User: The target is a bacterial cytochrome c domain-containing protein with this sequence: MRLAWPLFLLLAACGEKPPDPAQLALGVKLYAEHCASCHGAKLEGQPNWRKRLPNGRFPAPPHDDSGHTWHHPDEVLIGITKHGLVPPYGPPGYESDMPGFAGKLSDDEIRAVLAYIESHWSADVRKLRGEMLRGRSN

The starting minibinder is: SEEELLEEYRDLLEEFARRNGHIKSYRDALEAFARAYRARTGEPDSPESREIARILFNLFFYPGQ

Predicted complex (target, then binder):
Amino acid sequence: MRLAWPLFLLLAACGEKPPDPAQLALGVKLYAEHCASCHGAKLEGQPNWRKRLPNGRFPAPPHDDSGHTWHHPDEVLIGITKHGLVPPYGPPGYESDMPGFAGKLSDDEIRAVLAYIESHWSADVRKLRGEMLRGRSN
Amino acid sequence: SEEELLEEYRDLLEEFARRNGHIKSYRDALEAFARAYRARTGEPDSPESREIARILFNLFFYPGQ
């Protein structure tokens, strides 16, 4: 009598997929080309990024653990990248130097950049973000 | 200053982010934070409390973006 896979709840454990190497390689190239001049080659952001510039705008923030990028769901990050800091993805009337990329990068290219950024987050941040994205009130 | 205000409420903002990171709409997320701010501070729902909540929310989630 063949046993069924009674503990094949391991299928639930397969919900987290490793990054696609080709996607990451594309993300490396596109980040360097389009993002690094502002967000830093090491994702460190600009000096004093928490303080307003003389024109009232903020410098580019980090994309690593120390920034706020990981506080947003992917849909918001994609929306900001495509359209800029506009509703529903950002505040109405927000003044920012970050351009929208919808006419410059395809959806797949934007996802590649985000996969590259996300690959820099520590295990602790990735765990916390997973909990945040599930929307737990606990 | 904005820095002092953010530091005073950083723990509230960090806790809010952990519980509400799934919200995809700026307006919905801000409204949820404004409720958390009022619950923390005991402030009434007023233009003043909403403005402080908005400033805090934007400083934490949207600096430089």
């Amino acid at each position: 009598m063949r046993l069924a896979w009674p503990l094949f709840l391991l299928l639930a454990a397969c919900g987290e997929k490793p990054p696609d190497p080709a996607q990451l390689a594309l993300g490396v190239k596109l980040y360097a080309e389009h993002c690094a001049s502002c967000h830093g080659a090491k994702l460190e952001g600009q000096p004093n990024w928490r303080k307003r510039l003389p024109n009232g705008r903020f410098p580019a923030p980090p994309h690593d653990d120390s920034g706020h990028t990981w506080h947003h769901p992917d849909e918001v990050l994609i929306g900001i990248t495509k359209h800029g800091l506009v509703p529903p993805y950002g505040p109405p009337g927000y003044e920012s130097d970050m351009p929208g990329f919808a006419g410059k990068l395809s959806d797949d290219e934007i996802r590649a950049v985000l996969a590259y950024i996300e690959s820099h987050w520590s295990a602790d941040v990735r765990k916390l973000r997973g909990e945040m994205l599930r929307g737990r009130s606990n | 200053s904005e820095e002092e205000l953010l530091e005073e409420y950083r723990d509230l903002l960090e806790e809010f982010a952990r519980r509400n990171g799934h919200i995809k709409s700026y307006r919905d997320a801000l409204e949820a934070f404004a409720r958390a701010y009022r619950a923390r501070t005991g402030e009434p729902d007023s233009p003043e409390s909403r403005e402080i909540a908005r400033i805090l929310f934007n400083l934490f989630f949207y600096p430089g973006q």

Advisor: Every structure and outcome here is a computed prediction, unconfirmed by experiment.

User: What does p.Tyr26Leu do in the binder's second helix?

Advisor: This candidate is predicted to bind more weakly than the starting design. The binder's Tyr26 lies against the target's Gly90, Pro91 and Pro92, and its backbone hydrogen-bonds to that of target Pro88. With leucine, the binder cannot be placed reliably, so its new contacts are unknown. Aromatic rings stack well on prolines, and a branched side chain probably covers this loop less effectively.

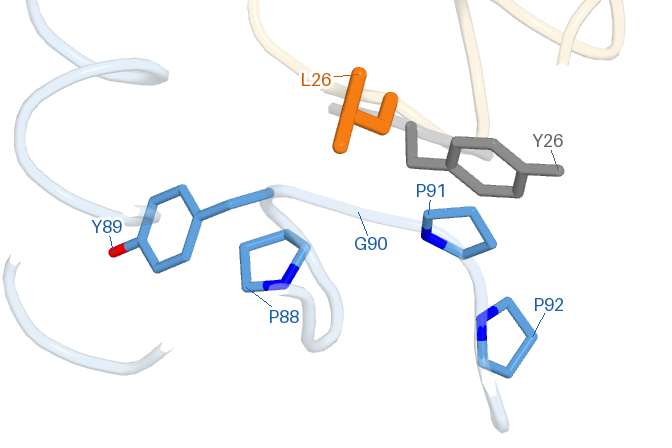
The p.Tyr26Leu swap is overlaid on the earlier pose, with the old side chain gray, the new one orange and target residues Pro88 to Pro92 blue. Only one of the repeated predictions is pictured each time, with dashes for its possible hydrogen bonds; the discussion ignores those that don't recur across predictions.

User: What about p.Ser25Val, in the loop just before that helix?

Advisor: It ranks worse than the starting design. The binder's Ser25 only grazes target Pro88, and the valine version has no dependable placement, so the contacts do not explain the loss. Valine may restrict a backbone shape that serine allows.

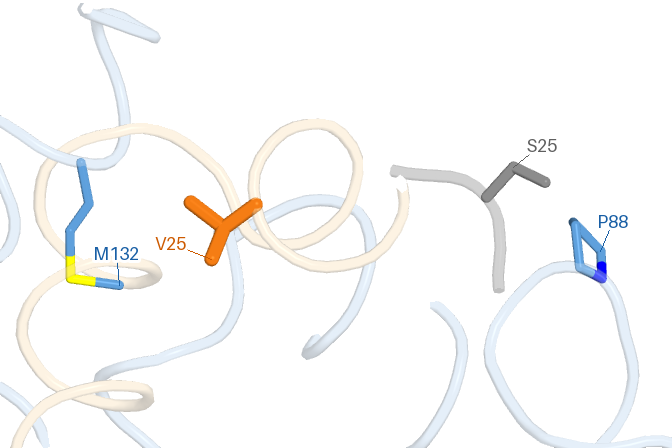
The p.Ser25Val swap is laid onto the earlier pose beside target Pro88 and Met132.

User: How does p.Arg18Trp fare in the first helix?

Advisor: Predicted binding is about the same, and the swap is not kept. The binder's Arg18 makes only glancing contact with target Leu128, Glu131 and Met132. The modelled arrangement with tryptophan is uncertain, so there is no firm sign that the large ring finds a partner.

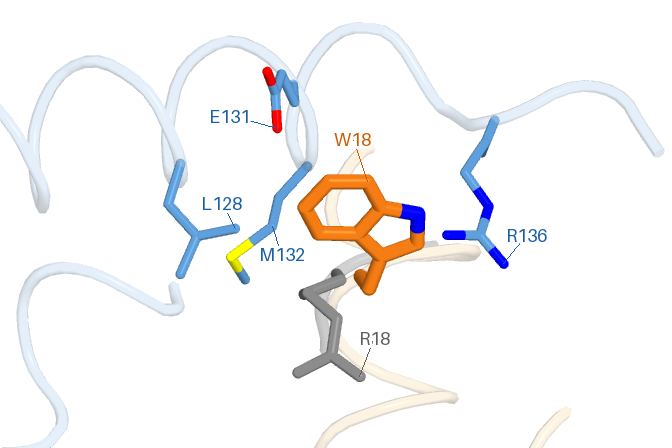
The p.Arg18Trp swap is shown with target Leu128, Glu131, Met132 and Arg136.

User: And p.Lys24Val, in the loop between the first two helices?

Advisor: This candidate is predicted to bind more tightly and becomes the best design so far. The binder's Lys24 forms a salt bridge with target Glu75. Valine gives up that charge pair but still touches Glu75, and adds contact with target Val76 and Tyr89. Elsewhere, binder Gln65 loses its backbone hydrogen bond to target Ser96. Covering a partly nonpolar patch appears to be worth more here than the salt bridge.

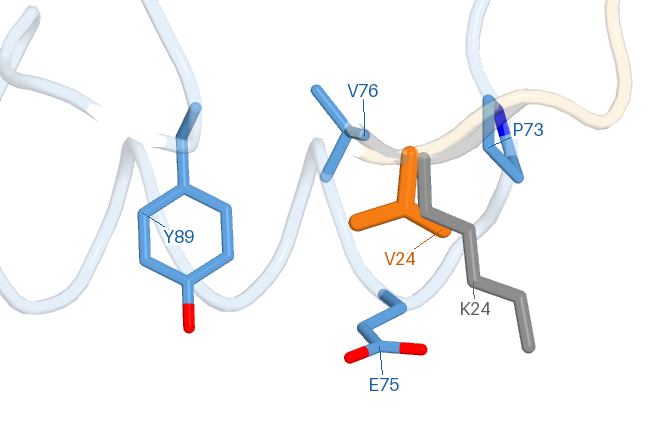
The p.Lys24Val swap appears among target Pro73, Glu75, Val76 and Tyr89.

User: With Val24 in place, what happens with p.Ala17Gln in the first helix?

Advisor: The calculation disfavors it, so alanine stays. The binder's Ala17 just brushes target Met132, whereas glutamine rests against both Met132 and His71, and binder Phe60 gains a backbone hydrogen bond to that histidine. These added contacts do not account for the decline. One possibility is that partly burying a polar amide costs more than the extra contact returns.

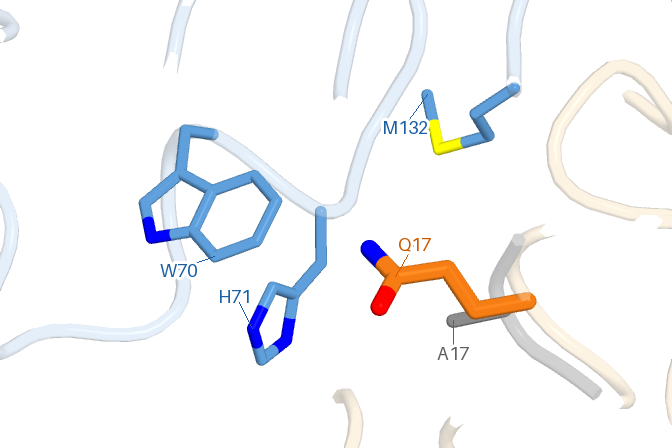
The p.Ala17Gln swap is drawn with target Trp70, His71 and Met132.

User: What does p.Glu2Gly do at the start of that helix?

Advisor: It is predicted to diminish binding sharply. The binder's Glu2 lies against target Arg52 and forms a salt bridge with it, while the glycine version cannot be positioned with confidence. Glycine removes both the charge and the side chain and may also fray the helix, so this swap alone cannot separate those effects.

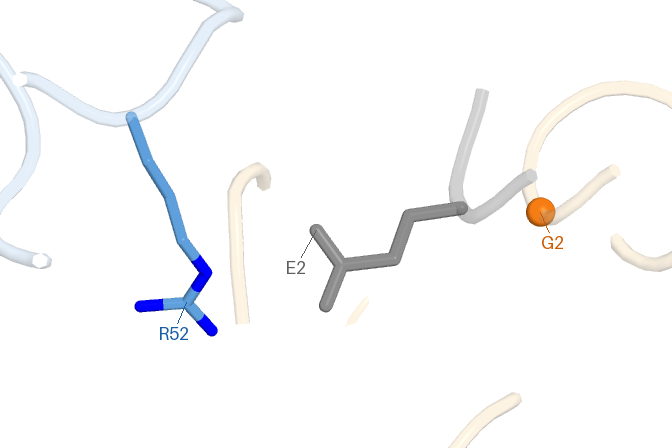
The p.Glu2Gly swap is shown beside target Arg52.

User: And p.Glu2Gln at the same position?

Advisor: This ranks far worse than the best design so far, and Glu2 stays. Again, no trustworthy arrangement emerges. Glutamine is about the size of glutamate and suits a helix, but cannot form a salt bridge with target Arg52. Taken together, the two swaps suggest that the negative charge is what matters.

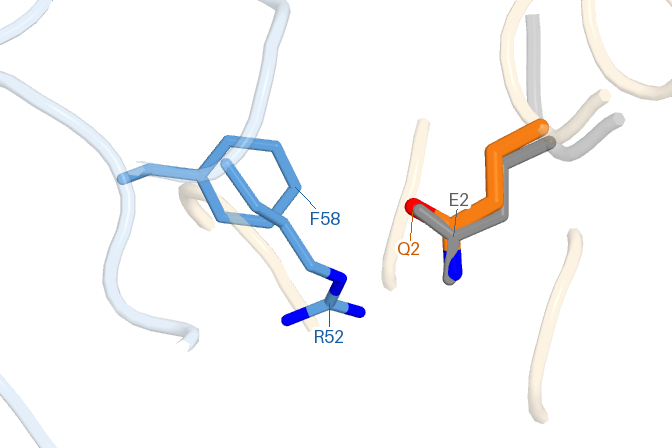
The p.Glu2Gln swap is superimposed on the earlier pose with target Arg52 and Phe58.

User: How does p.Tyr62Val fare in the third helix?

Advisor: The candidate is predicted to bind much more weakly. The binder's Tyr62 nestles among target His72, Leu85, Gly90 and Pro91, hydrogen-bonds to the backbone of target Tyr89, and uses its own backbone to bond with target Tyr94. The valine complex is too uncertain to read, but so short a side chain presumably neither fills that space nor replaces the hydroxyl's bond.

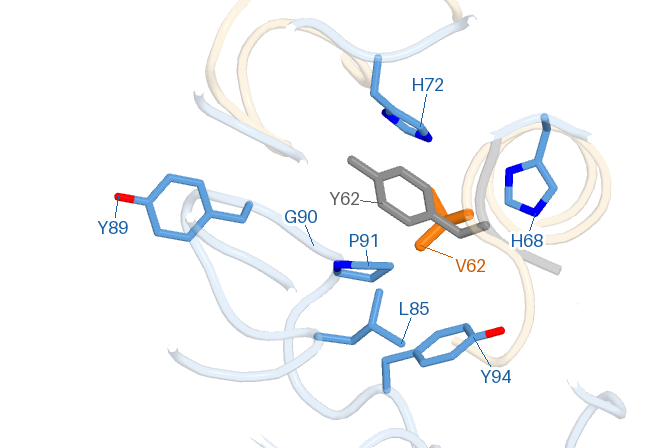
The p.Tyr62Val swap is overlaid on the earlier pose, with target residues including His72, Leu85, Tyr89 and Tyr94.

User: What about p.Tyr62His there?

Advisor: It is strongly disfavored by the calculation too, so Tyr62 remains. Histidine offers an aromatic ring and can form hydrogen bonds, yet it gives no reliable placement. Like valine, it is shorter than tyrosine, which suggests that the site needs a ring long enough to fill the space and reach the backbone of target Tyr89.

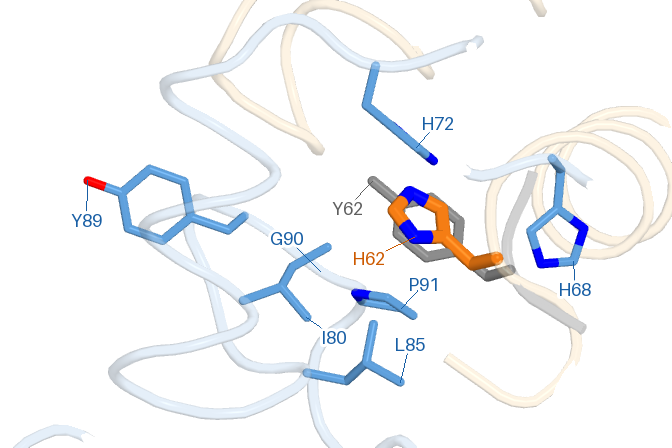
The p.Tyr62His swap is shown with target residues including His72, Leu85, Tyr89 and Pro91.

User: What does p.Gln65Ser do at the binder's C-terminus?

Advisor: It is predicted to boost binding, and Ser65 joins Val24 in the best design so far. Glutamine and serine both touch target Leu85, so the contacts leave the gain unexplained. A shorter polar side chain may simply be easier to accommodate where the tail meets the target.

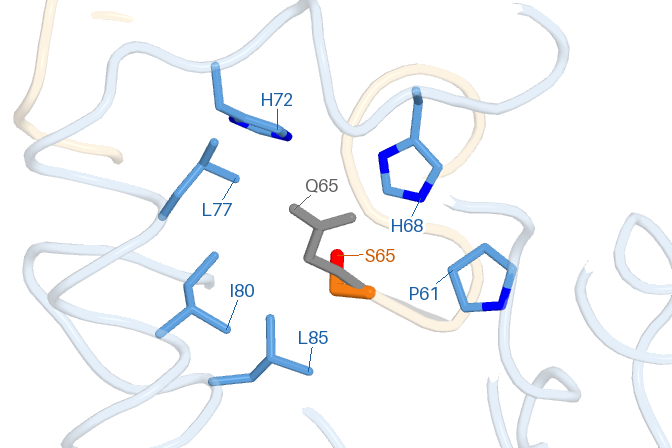
The p.Gln65Ser swap appears with target residues including Pro61, His68, Ile80 and Leu85.

User: And p.Pro63Ala, in the same tail?

Advisor: This candidate is predicted to bind far better, and Ala63 is carried forward with Val24 and Ser65. The binder's Pro63 contacts target Trp49, Phe58 and His68. Alanine keeps the Phe58 contact and the backbone hydrogen bond to His68 but gives up the other packing, while binder Val24 now also reaches target Pro73. Since the local contacts shrink, the gain may come from removing proline's rigid ring and letting the binder settle more comfortably.

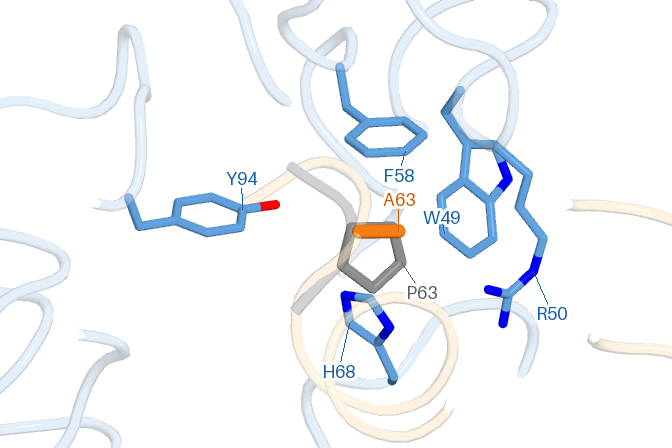
The p.Pro63Ala swap is drawn with target Trp49, Arg50, Phe58, His68 and Tyr94.

User: How does p.Leu59Asp in the third helix compare with that design?

Advisor: It ranks worse. The binder's Leu59 leans on target Phe58 and makes a backbone hydrogen bond to target Arg50. Aspartate keeps neither and only skims target His68. Packing is also lost between binder Glu2, Glu3 and Val24 and target Arg52, Lys51 and Pro73, respectively. A carboxylate is a poor partner for a phenyl ring, and the mismatch seems to shift the wider interface.

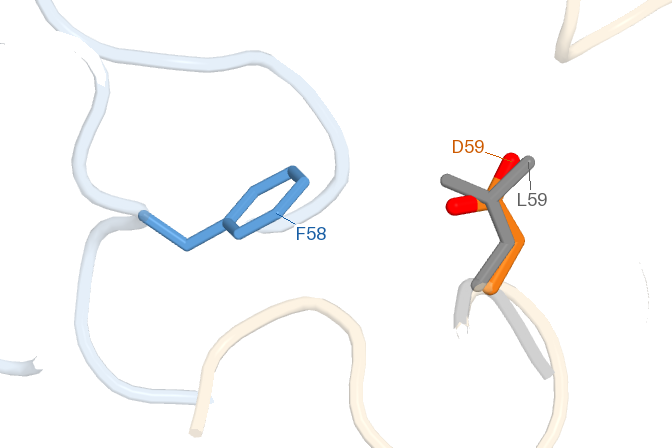
The p.Leu59Asp swap is shown next to target Phe58.

User: What happens with p.Phe61Met, further along that helix?

Advisor: Binding is predicted to be weaker, so the swap is dropped. Like the binder's Phe61, methionine contacts target His71 and His72 and makes a backbone hydrogen bond to His72. However, binder Val24 slips away from target Pro73. The local contacts do not distinguish the two residues, though a flat, rigid ring may sit more snugly against histidines than a flexible chain does.

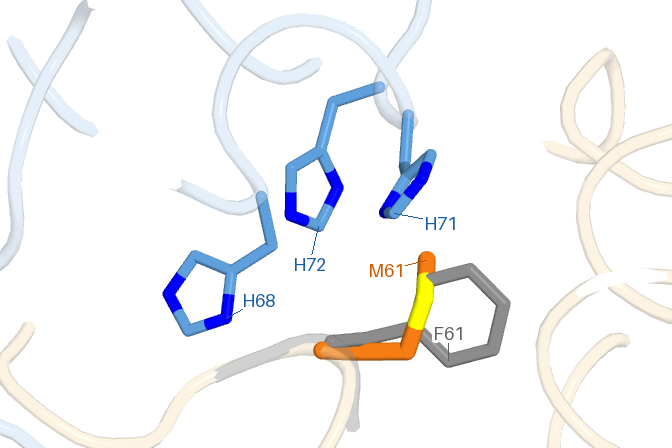
The p.Phe61Met swap appears beside target His68, His71 and His72.

User: What about p.Gly64Lys in the tail?

Advisor: The calculation strongly disfavors it. The binder's Gly64 lies close to target Trp49, Phe58, Pro59, Ala60, Pro61 and Tyr94, touching each only lightly. With lysine, the binder's position becomes uncertain. There is probably no room for a long, charged side chain, and the tail may also need glycine's backbone freedom.

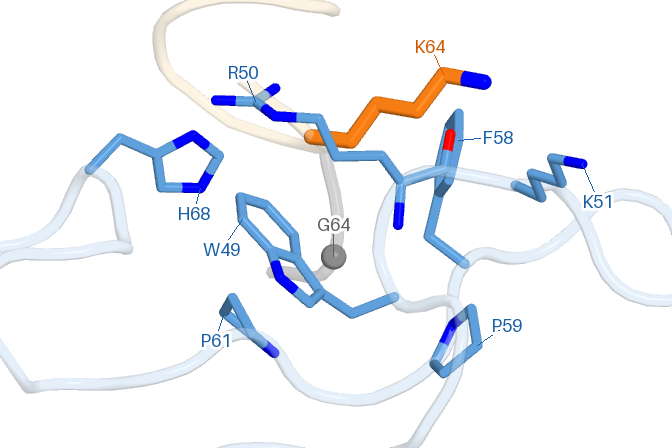
The p.Gly64Lys swap is laid onto the earlier pose, with target residues including Trp49, Phe58, Pro59 and Pro61.

User: And p.Gly21Met, in the loop after the first helix?

Advisor: It is predicted to bind far worse than the best design so far. The binder's Gly21 sits lightly against target His71, Pro73, Met132 and Leu133, while methionine presses against target Trp70, His71, Arg129, Met132 and Leu133. Its neighbor His22, however, loses both its backbone hydrogen bond with target Met132 and its contact with Leu133, and binder Val24 loses target Pro73. The added bulk seems to gain contacts by displacing a loop that already fits.

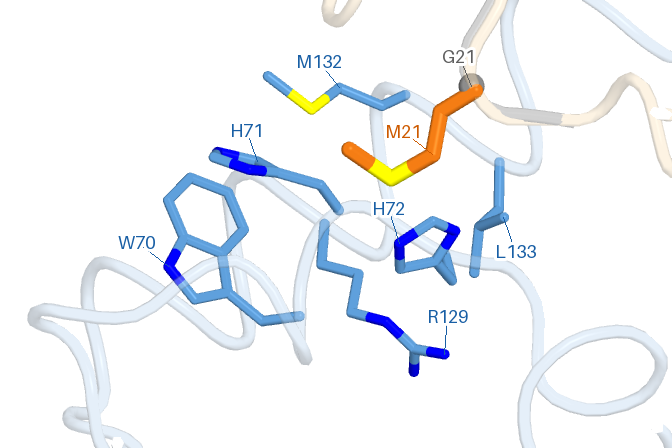
The p.Gly21Met swap is drawn with target residues including Trp70, His71, Met132 and Leu133.

User: What does p.Glu3Gln do in the first helix?

Advisor: The ranking is essentially unchanged, and Glu3 is retained. The binder's glutamate forms a salt bridge with target Lys51, whereas glutamine hydrogen-bonds to the backbone of target Arg50. The new bond may offset the lost one, which would explain why this charge looks more dispensable than that of binder Glu2.

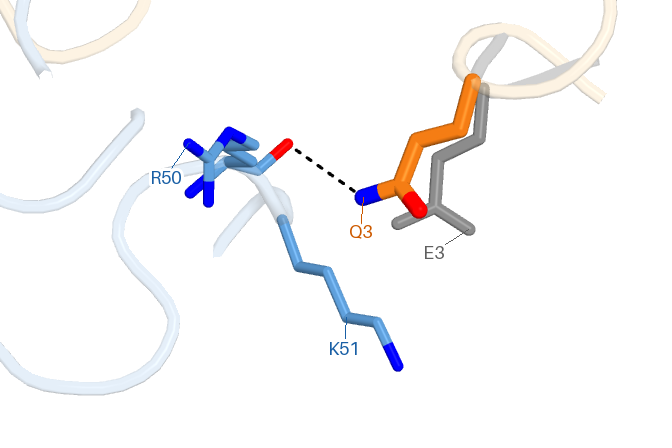
The p.Glu3Gln swap is shown with target Arg50 and Lys51.

User: How does p.Phe60Leu fare in the third helix?

Advisor: It is predicted to diminish binding greatly. The binder's Phe60 rests against target His71 and makes a backbone hydrogen bond to target His68. Leucine keeps the bond but loses the His71 contact. Binder Ala17 gains contact with target Met132, while binder Val24 parts from target Pro73. Being nonpolar is apparently not enough here, and the ring's shape and reach probably matter.

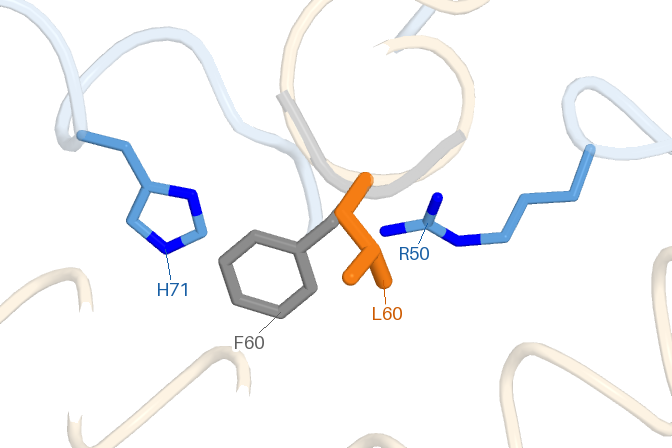
The p.Phe60Leu swap appears with target Arg50 and His71.

User: Which design is best overall?

Advisor: The design carrying p.Lys24Val + p.Pro63Ala + p.Gln65Ser is predicted to bind far more tightly than the start, and its interface is modelled with confidence. Its sequence is: SEEELLEEYRDLLEEFARRNGHIVSYRDALEAFARAYRARTGEPDSPESREIARILFNLFFYAGS

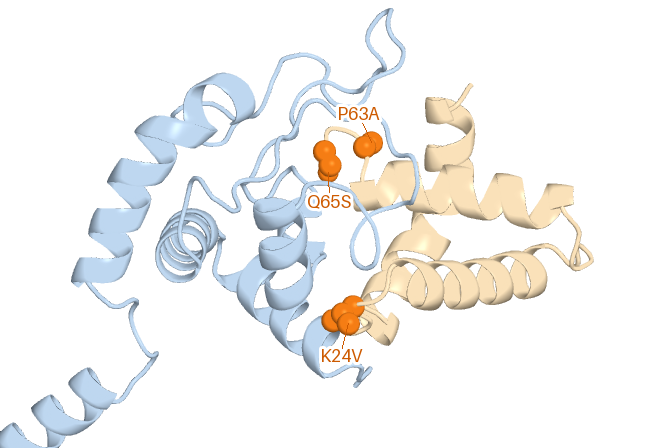
The whole final complex shows the target in pale blue and the binder in pale orange, with side chains that differ from the start as orange spheres.

User: What does this target want from a binder?

Advisor: The predictions favor an interface built on aromatic rings. The binder's Phe60 and Phe61 cover the patch formed by target His71 and His72, its Tyr62 reaches target Leu85 and the backbone of Tyr89, and its Tyr26 lies along target Gly90 to Pro92. Every replacement tried for these rings ranks worse.

Around them, the predictions favor nonpolar side chains at binder position 24, by target Val76 and Tyr89, and position 59, by target Phe58. A negative charge is preferred at binder position 2, facing target Arg52, while position 3 tolerates a neutral amide. The binder's tail does best with small residues: Ala63, Gly64 and Ser65.

The changes to avoid, on these predictions, are replacing the rings, neutralizing Glu2, putting aspartate at position 59, and adding bulk at the binder's Ala17, Gly21, Ser25 or Gly64. Those small residues hardly touch the target, yet the larger side chains tried there are all disfavored, even when they make more contacts.